Scientist: How does an antibody cover exposed hydrophobic side chains when arginines lie on one flank and acidic loops on another? That is the problem at this site on the molybdopterin synthase sulfur carrier subunit from the FCB group.

The target is: MKLRVLFFAACREITGTRELEIEVADGSNVGDLRRDLGERFPALKRMGSALSAAVNADYCGDSVVLVEGDEVSFLPPVSGG

The starting Fv is: VH: EVQLVESGGGLIQPGGSLRLSCAASGLTLRYESISWVRQAPGKGLEWVSVIDSRDKTHYADSVKGRFTISRDNSKNTLYLQMNSLRAEDTAVYYCARFRPGFASWGQGTLVTVSS VL: DIQMTQSPSSLSASVGDRVTITCQASQDVLDGLNWYQQKPGKAPKLLIYDATTLHTGVPSRFSGSGSGTDFTFTISSLQPEDIATYYCQQGLTKSKTFGQGTRLEIK

Colleague: Every structure and outcome here comes from computational prediction, not from measurement. Numbering is sequential along each chain. Binder residues carry VH or VL; the rest are the target's. Each round mutates the best design so far, the template.

Scientist: Do VH Tyr31Asn and VH Arg54Lys compromise binding?

Colleague: Yes, predicted binding falls. VH Tyr31 in CDR-H1 rests against Gly69, while VH Arg54 in CDR-H2 touches Val55 and Val67, hydrogen-bonds to the Val65 backbone and pairs with Asp70. The variant cannot be placed reliably, so its contacts offer no explanation.

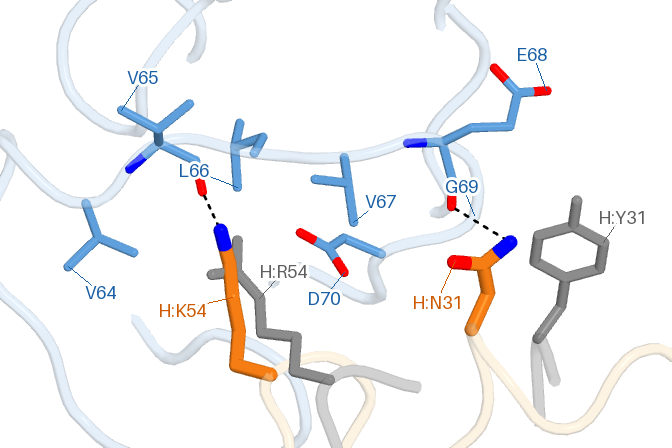
VH Tyr31Asn and VH Arg54Lys near Val67, Gly69 and Asp70, with old side chains gray, new ones orange and target residues blue. Throughout, dashed lines are the polar contacts of just the one model drawn; the text counts only contacts that most of the models share.

Scientist: If I drop VH Asp52Phe with VH Ser53Asn, do I miss a better binder?

Colleague: Yes, it is predicted to bind better and becomes the template. In CDR-H2, VH Phe52 gives up a hydrogen bond to Asn56 but covers both Asn56 and Ala57. VH Asn53 trades serine's bonds to Asn56 and the Gly69 backbone for bonds to Asp70 and the Glu68 backbone. Either mutation could be responsible.

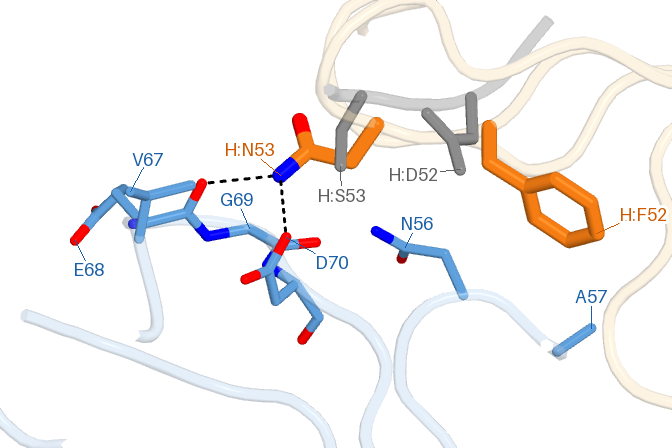
VH Asp52Phe and VH Ser53Asn beside Asn56, Ala57, Glu68 and Asp70.

Scientist: Do VH Tyr31Asn and VL Thr93Ile push affinity up or down?

Colleague: Up, in the model, and both carry forward. VH Asn31 loses tyrosine's contacts with Glu68 and Gly69. In CDR-L3, where threonine only grazes Ala57, VL Ile93 nestles against Ala57, Tyr59 and Leu75, plausibly burying hydrophobic surface. VH Asn53 and VH His58 also gain hydrogen bonds to Asn56.

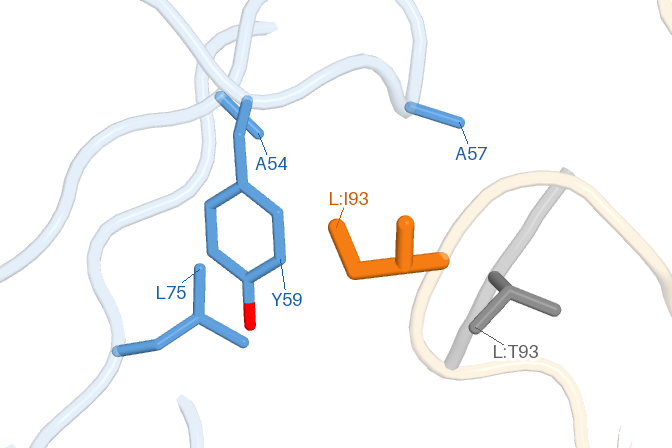
VL Thr93Ile among Ala57, Tyr59 and Leu75.

Scientist: Would VH Arg99Glu with VL Lys94Arg make the binder better?

Colleague: Probably not; the prediction is far worse. VH Arg99 in CDR-H3 pairs with Glu19 but sits beside like-charged Arg4. Glutamate could attract Arg4, yet here it hardly reaches it. VL Arg94 preserves lysine's contacts, while VL Ile93 loses Leu75 and VH His58 loses Ala57.

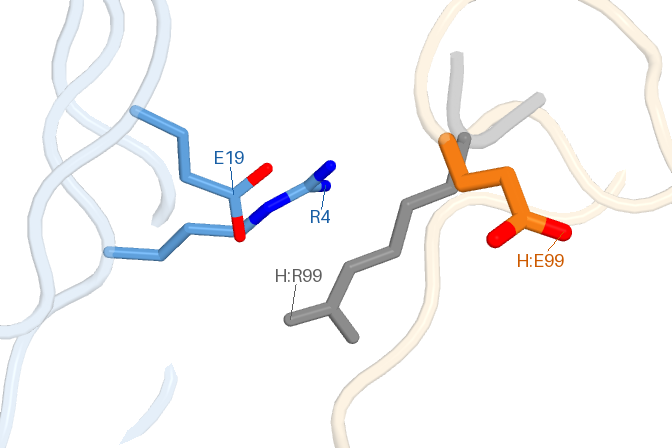
VH Arg99Glu with Arg4 and Glu19.

Scientist: Do VL Gly32Ala and VL Lys94Arg compromise binding?

Colleague: No, they are a predicted improvement and join the template. The added methyl of VL Ala32 in CDR-L1 meets Phe8, which glycine scarcely touches. VL Arg94 keeps the backbone bond to Ala57 and salt bridge to Asp58. Filling a small gap may explain the gain, though alanine is not tried alone.

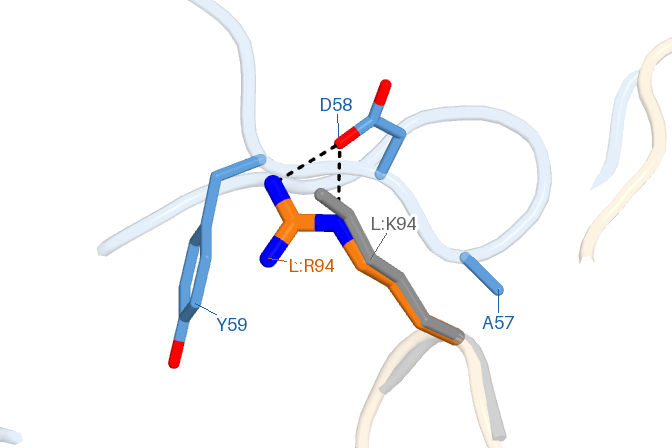
VL Lys94Arg beside Ala57, Asp58 and Tyr59.

Scientist: Would skipping VH Asn53His, VH Arg54Met and VL Asp50Ser mean missing a better binder?

Colleague: No, modelled binding declines sharply. VH His53 loses asparagine's hydrogen bonds, and VH Met54 loses Val67 and the Asp70 salt bridge. In CDR-L2, VL Ser50 merely touches Arg18, whereas aspartate pairs with Arg12 and Arg18. Losing charge pairing on both flanks is a likely cause.

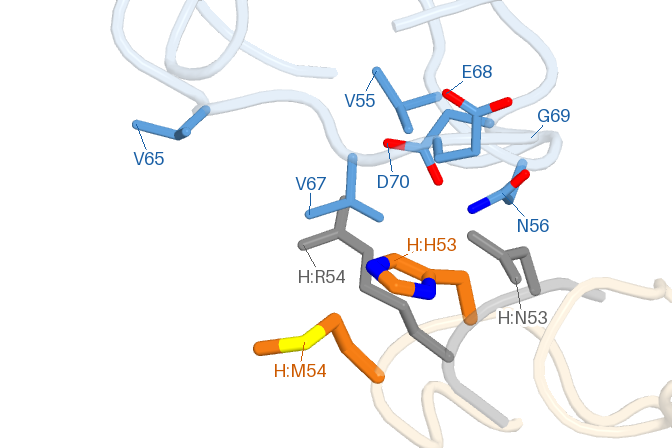
VH Asn53His and VH Arg54Met near Asn56, Val67 and Asp70.

Scientist: Which way do VL Asp50Arg and VL Ile93Lys move affinity?

Colleague: Far down, by prediction, with no dependable bound structure. Judging from the template, arginine would face Arg12 and Arg18, and lysine would bring charge against Tyr59 and Leu75. Both seem unfavorable.

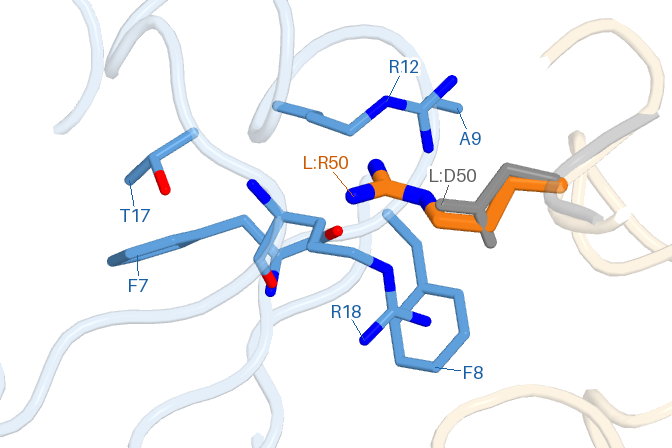
VL Asp50Arg, overlaid on the template's pose, near Arg12 and Arg18.

Scientist: Would VH Phe52Met with VL Leu92Phe improve things?

Colleague: Probably not; computed binding is worse. VH Met52 retains the ring's neighbors, Asn56, Ala57 and Glu71. VL Leu92 lies against Phe8 and Leu75, but the bulkier phenylalanine exchanges Phe8 for Val78, perhaps fitting less well. VL Asp50 also loses its Arg12 salt bridge.

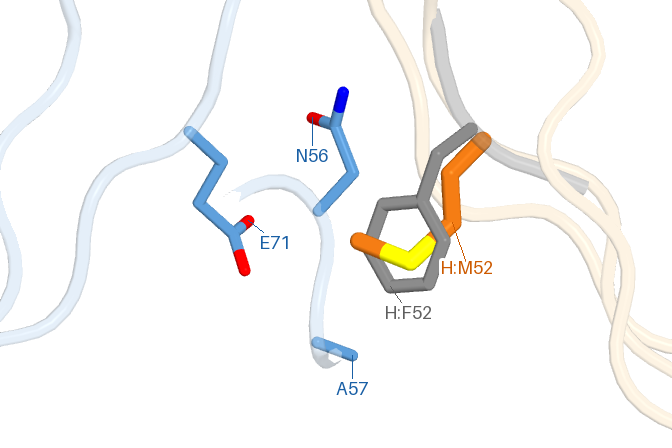
VH Phe52Met with Asn56, Ala57 and Glu71.

Scientist: Do VH Phe52Asn and VH Asn53Arg compromise binding?

Colleague: Yes, severely in the prediction. VH Asn52 bonds to the Asn56 backbone but leaves Ala57 and Glu71. VH Arg53 pairs with Glu71, yet approaches Arg4 and gives up hydrogen bonds to Asn56, Glu68 and Asp70. The new polar contacts apparently cannot compensate.

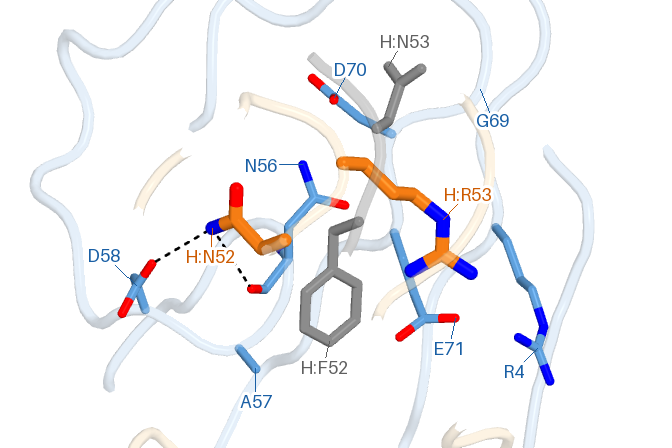
VH Phe52Asn and VH Asn53Arg near Arg4, Asn56 and Glu71.

Scientist: If I omit VH Phe52Ile, VH Arg99Pro and VL Leu30Phe, do I miss an improvement?

Colleague: No, expected binding is much weaker, and no trustworthy structure emerges. The mutations remove the ring over Asn56, remove Glu19's charged partner and enlarge a CDR-L1 leucine seated against Leu75, Pro76 and Val78. Their effects cannot be separated.

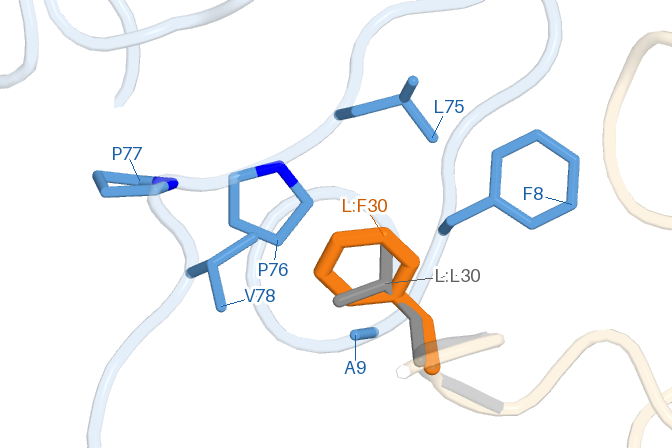
VL Leu30Phe near Leu75, Pro76 and Val78.

Scientist: Do VH Phe52Tyr and VL Ile93Thr raise or lower affinity?

Colleague: They lower it greatly in the model. VH Tyr52 keeps Asn56 and Ala57 but loses Glu71. The smaller, more polar VL Thr93 lets go of Ala57, Tyr59 and Leu75. The Asn56 hydrogen bonds gained in round three disappear too, suggesting that isoleucine helps seat neighboring CDR-H2.

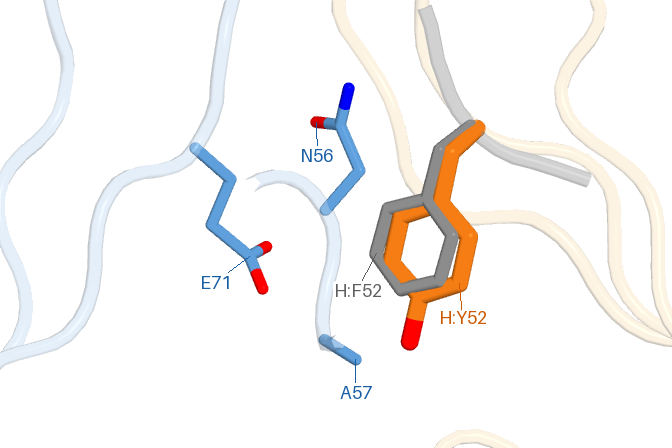
VH Phe52Tyr beside Asn56, Ala57 and Glu71.

Scientist: Would VH Phe52Trp, VH Arg99Ile and VH Pro100Gly make a better binder?

Colleague: Probably not; it is predicted to be far worse. VH Trp52 keeps phenylalanine's contacts and bonds to the Asn56 backbone, but VH Asn53 and VH His58 lose their bonds to Asn56, possibly displaced by its bulk. VH Ile99 touches Glu19 without charge pairing, and VH Gly100 loosens proline's contact with Arg18. A new salt bridge from VH Glu32 to Arg4 seems insufficient.

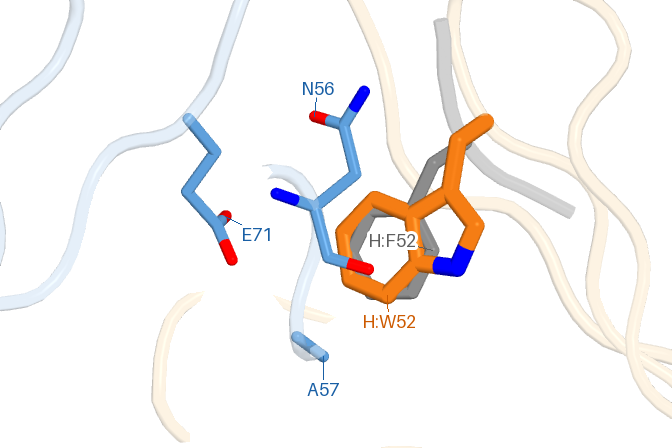
VH Phe52Trp near Asn56, Ala57 and Glu71.

Scientist: Do VH His58Ser and VL Tyr49Glu compromise binding?

Colleague: Yes, modelled binding weakens. VH His58 bonds to the Asn56 backbone and leans on Ala57 and Asp58; serine appears too short to reach. In the framework, VL Tyr49 brushes Arg18, while glutamate finds no lasting partner. Neighboring VL Asp50 also loses its Arg12 salt bridge.

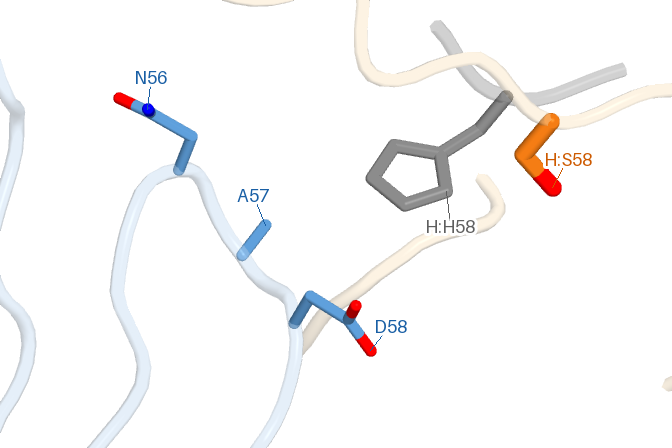
VH His58Ser beside Asn56, Ala57 and Asp58.

Scientist: Would dropping VH Phe52Leu with VL Ile93Gly cost me a better binder?

Colleague: No, predicted binding falls steeply. VH Leu52 retains only Asn56, and VL Gly93, lacking a side chain, abandons Tyr59 and Leu75 and just skims Ala57. Both probably bury less surface.

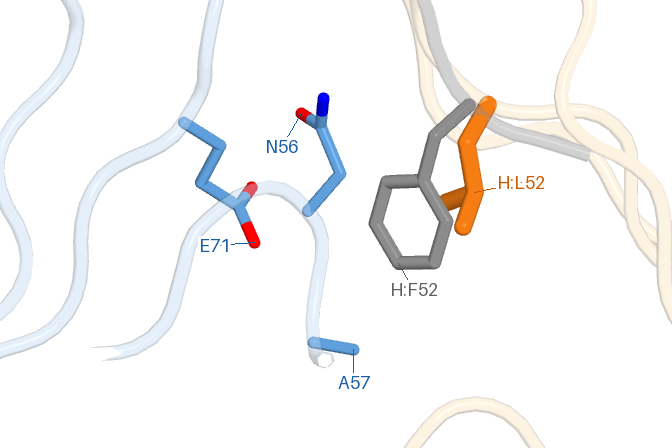
VH Phe52Leu with Asn56, Ala57 and Glu71.

Scientist: Do VL Leu92Phe and VL Arg94Pro push affinity up or down?

Colleague: Far down, as computed. VL Phe92 again swaps Phe8 for Val78. VL Pro94 touches Ala57 but, with neither an amide hydrogen nor a charge, keeps neither the Ala57 backbone bond nor the Asp58 salt bridge. VH His58 also loses its bond to Asn56.

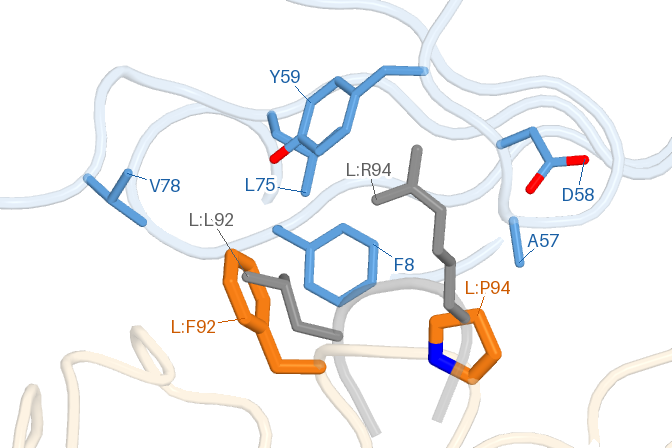
VL Leu92Phe and VL Arg94Pro near Phe8, Ala57, Asp58 and Val78.

Scientist: Would VH Arg99Glu, VH Ala103Asp and VL Gly91Trp make the binder better?

Colleague: Probably, yes; predicted binding improves, and all are kept. In CDR-L3, VL Trp91 covers Leu6 and Phe8, where glycine only grazes Phe8. VH Glu99 now pairs with Arg4, although it lies near like-charged Glu19. VH position 103 makes no stable contact either way. Given round four, the glutamate's value may depend on its surroundings, and no single mutation can be credited.

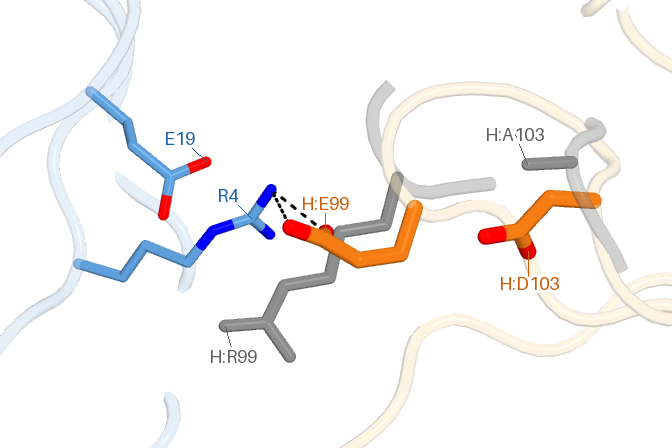
VH Arg99Glu and VH Ala103Asp with Arg4 and Glu19.

Scientist: Which design is best overall?

Colleague: This latest template, predicted to bind far better than the start, with a confidently modelled interface: VH: EVQLVESGGGLIQPGGSLRLSCAASGLTLRNESISWVRQAPGKGLEWVSVIFNRDKTHYADSVKGRFTISRDNSKNTLYLQMNSLRAEDTAVYYCARFEPGFDSWGQGTLVTVSS VL: DIQMTQSPSSLSASVGDRVTITCQASQDVLDALNWYQQKPGKAPKLLIYDATTLHTGVPSRFSGSGSGTDFTFTISSLQPEDIATYYCQQWLIRSKTFGQGTRLEIK

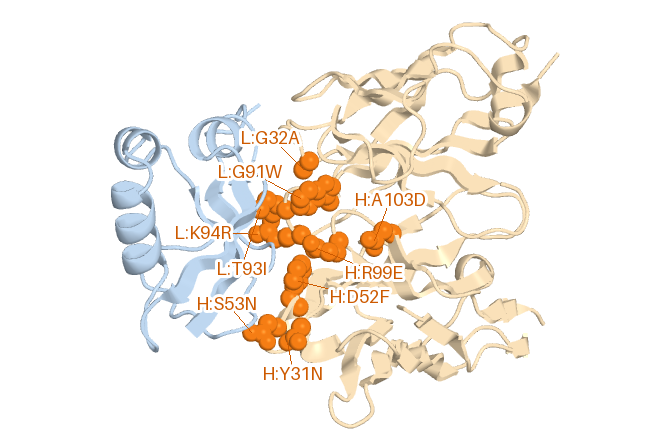
The final complex, with the target pale blue, the binder pale orange and side chains differing from the start as orange spheres.

Scientist: So what does this target want?

Colleague: The predictions favor fitted hydrophobic cover over Leu6, Phe8, Tyr59 and Leu75, supplied by VL Leu30, VL Ala32, VL Trp91, VL Leu92 and VL Ile93. Around Asn56 they favor the ring of VH Phe52 and hydrogen bonds from VH Asn53 and VH His58. Charges are matched around that core: VH Arg54 to Asp70, VH Lys56 and VL Arg94 to Asp58, VL Asp31 to Arg12, VL Asp50 to Arg12 and Arg18, and, in the final setting, VH Glu99 to Arg4.

They disfavor variants that replace VH Phe52, VH Asn53 or VH His58, remove the acid at VL 50, put phenylalanine at VL 92, make VL 93 small or polar, or put proline at VL 94. Since mutations always come in groups here, each single-position preference remains an inference.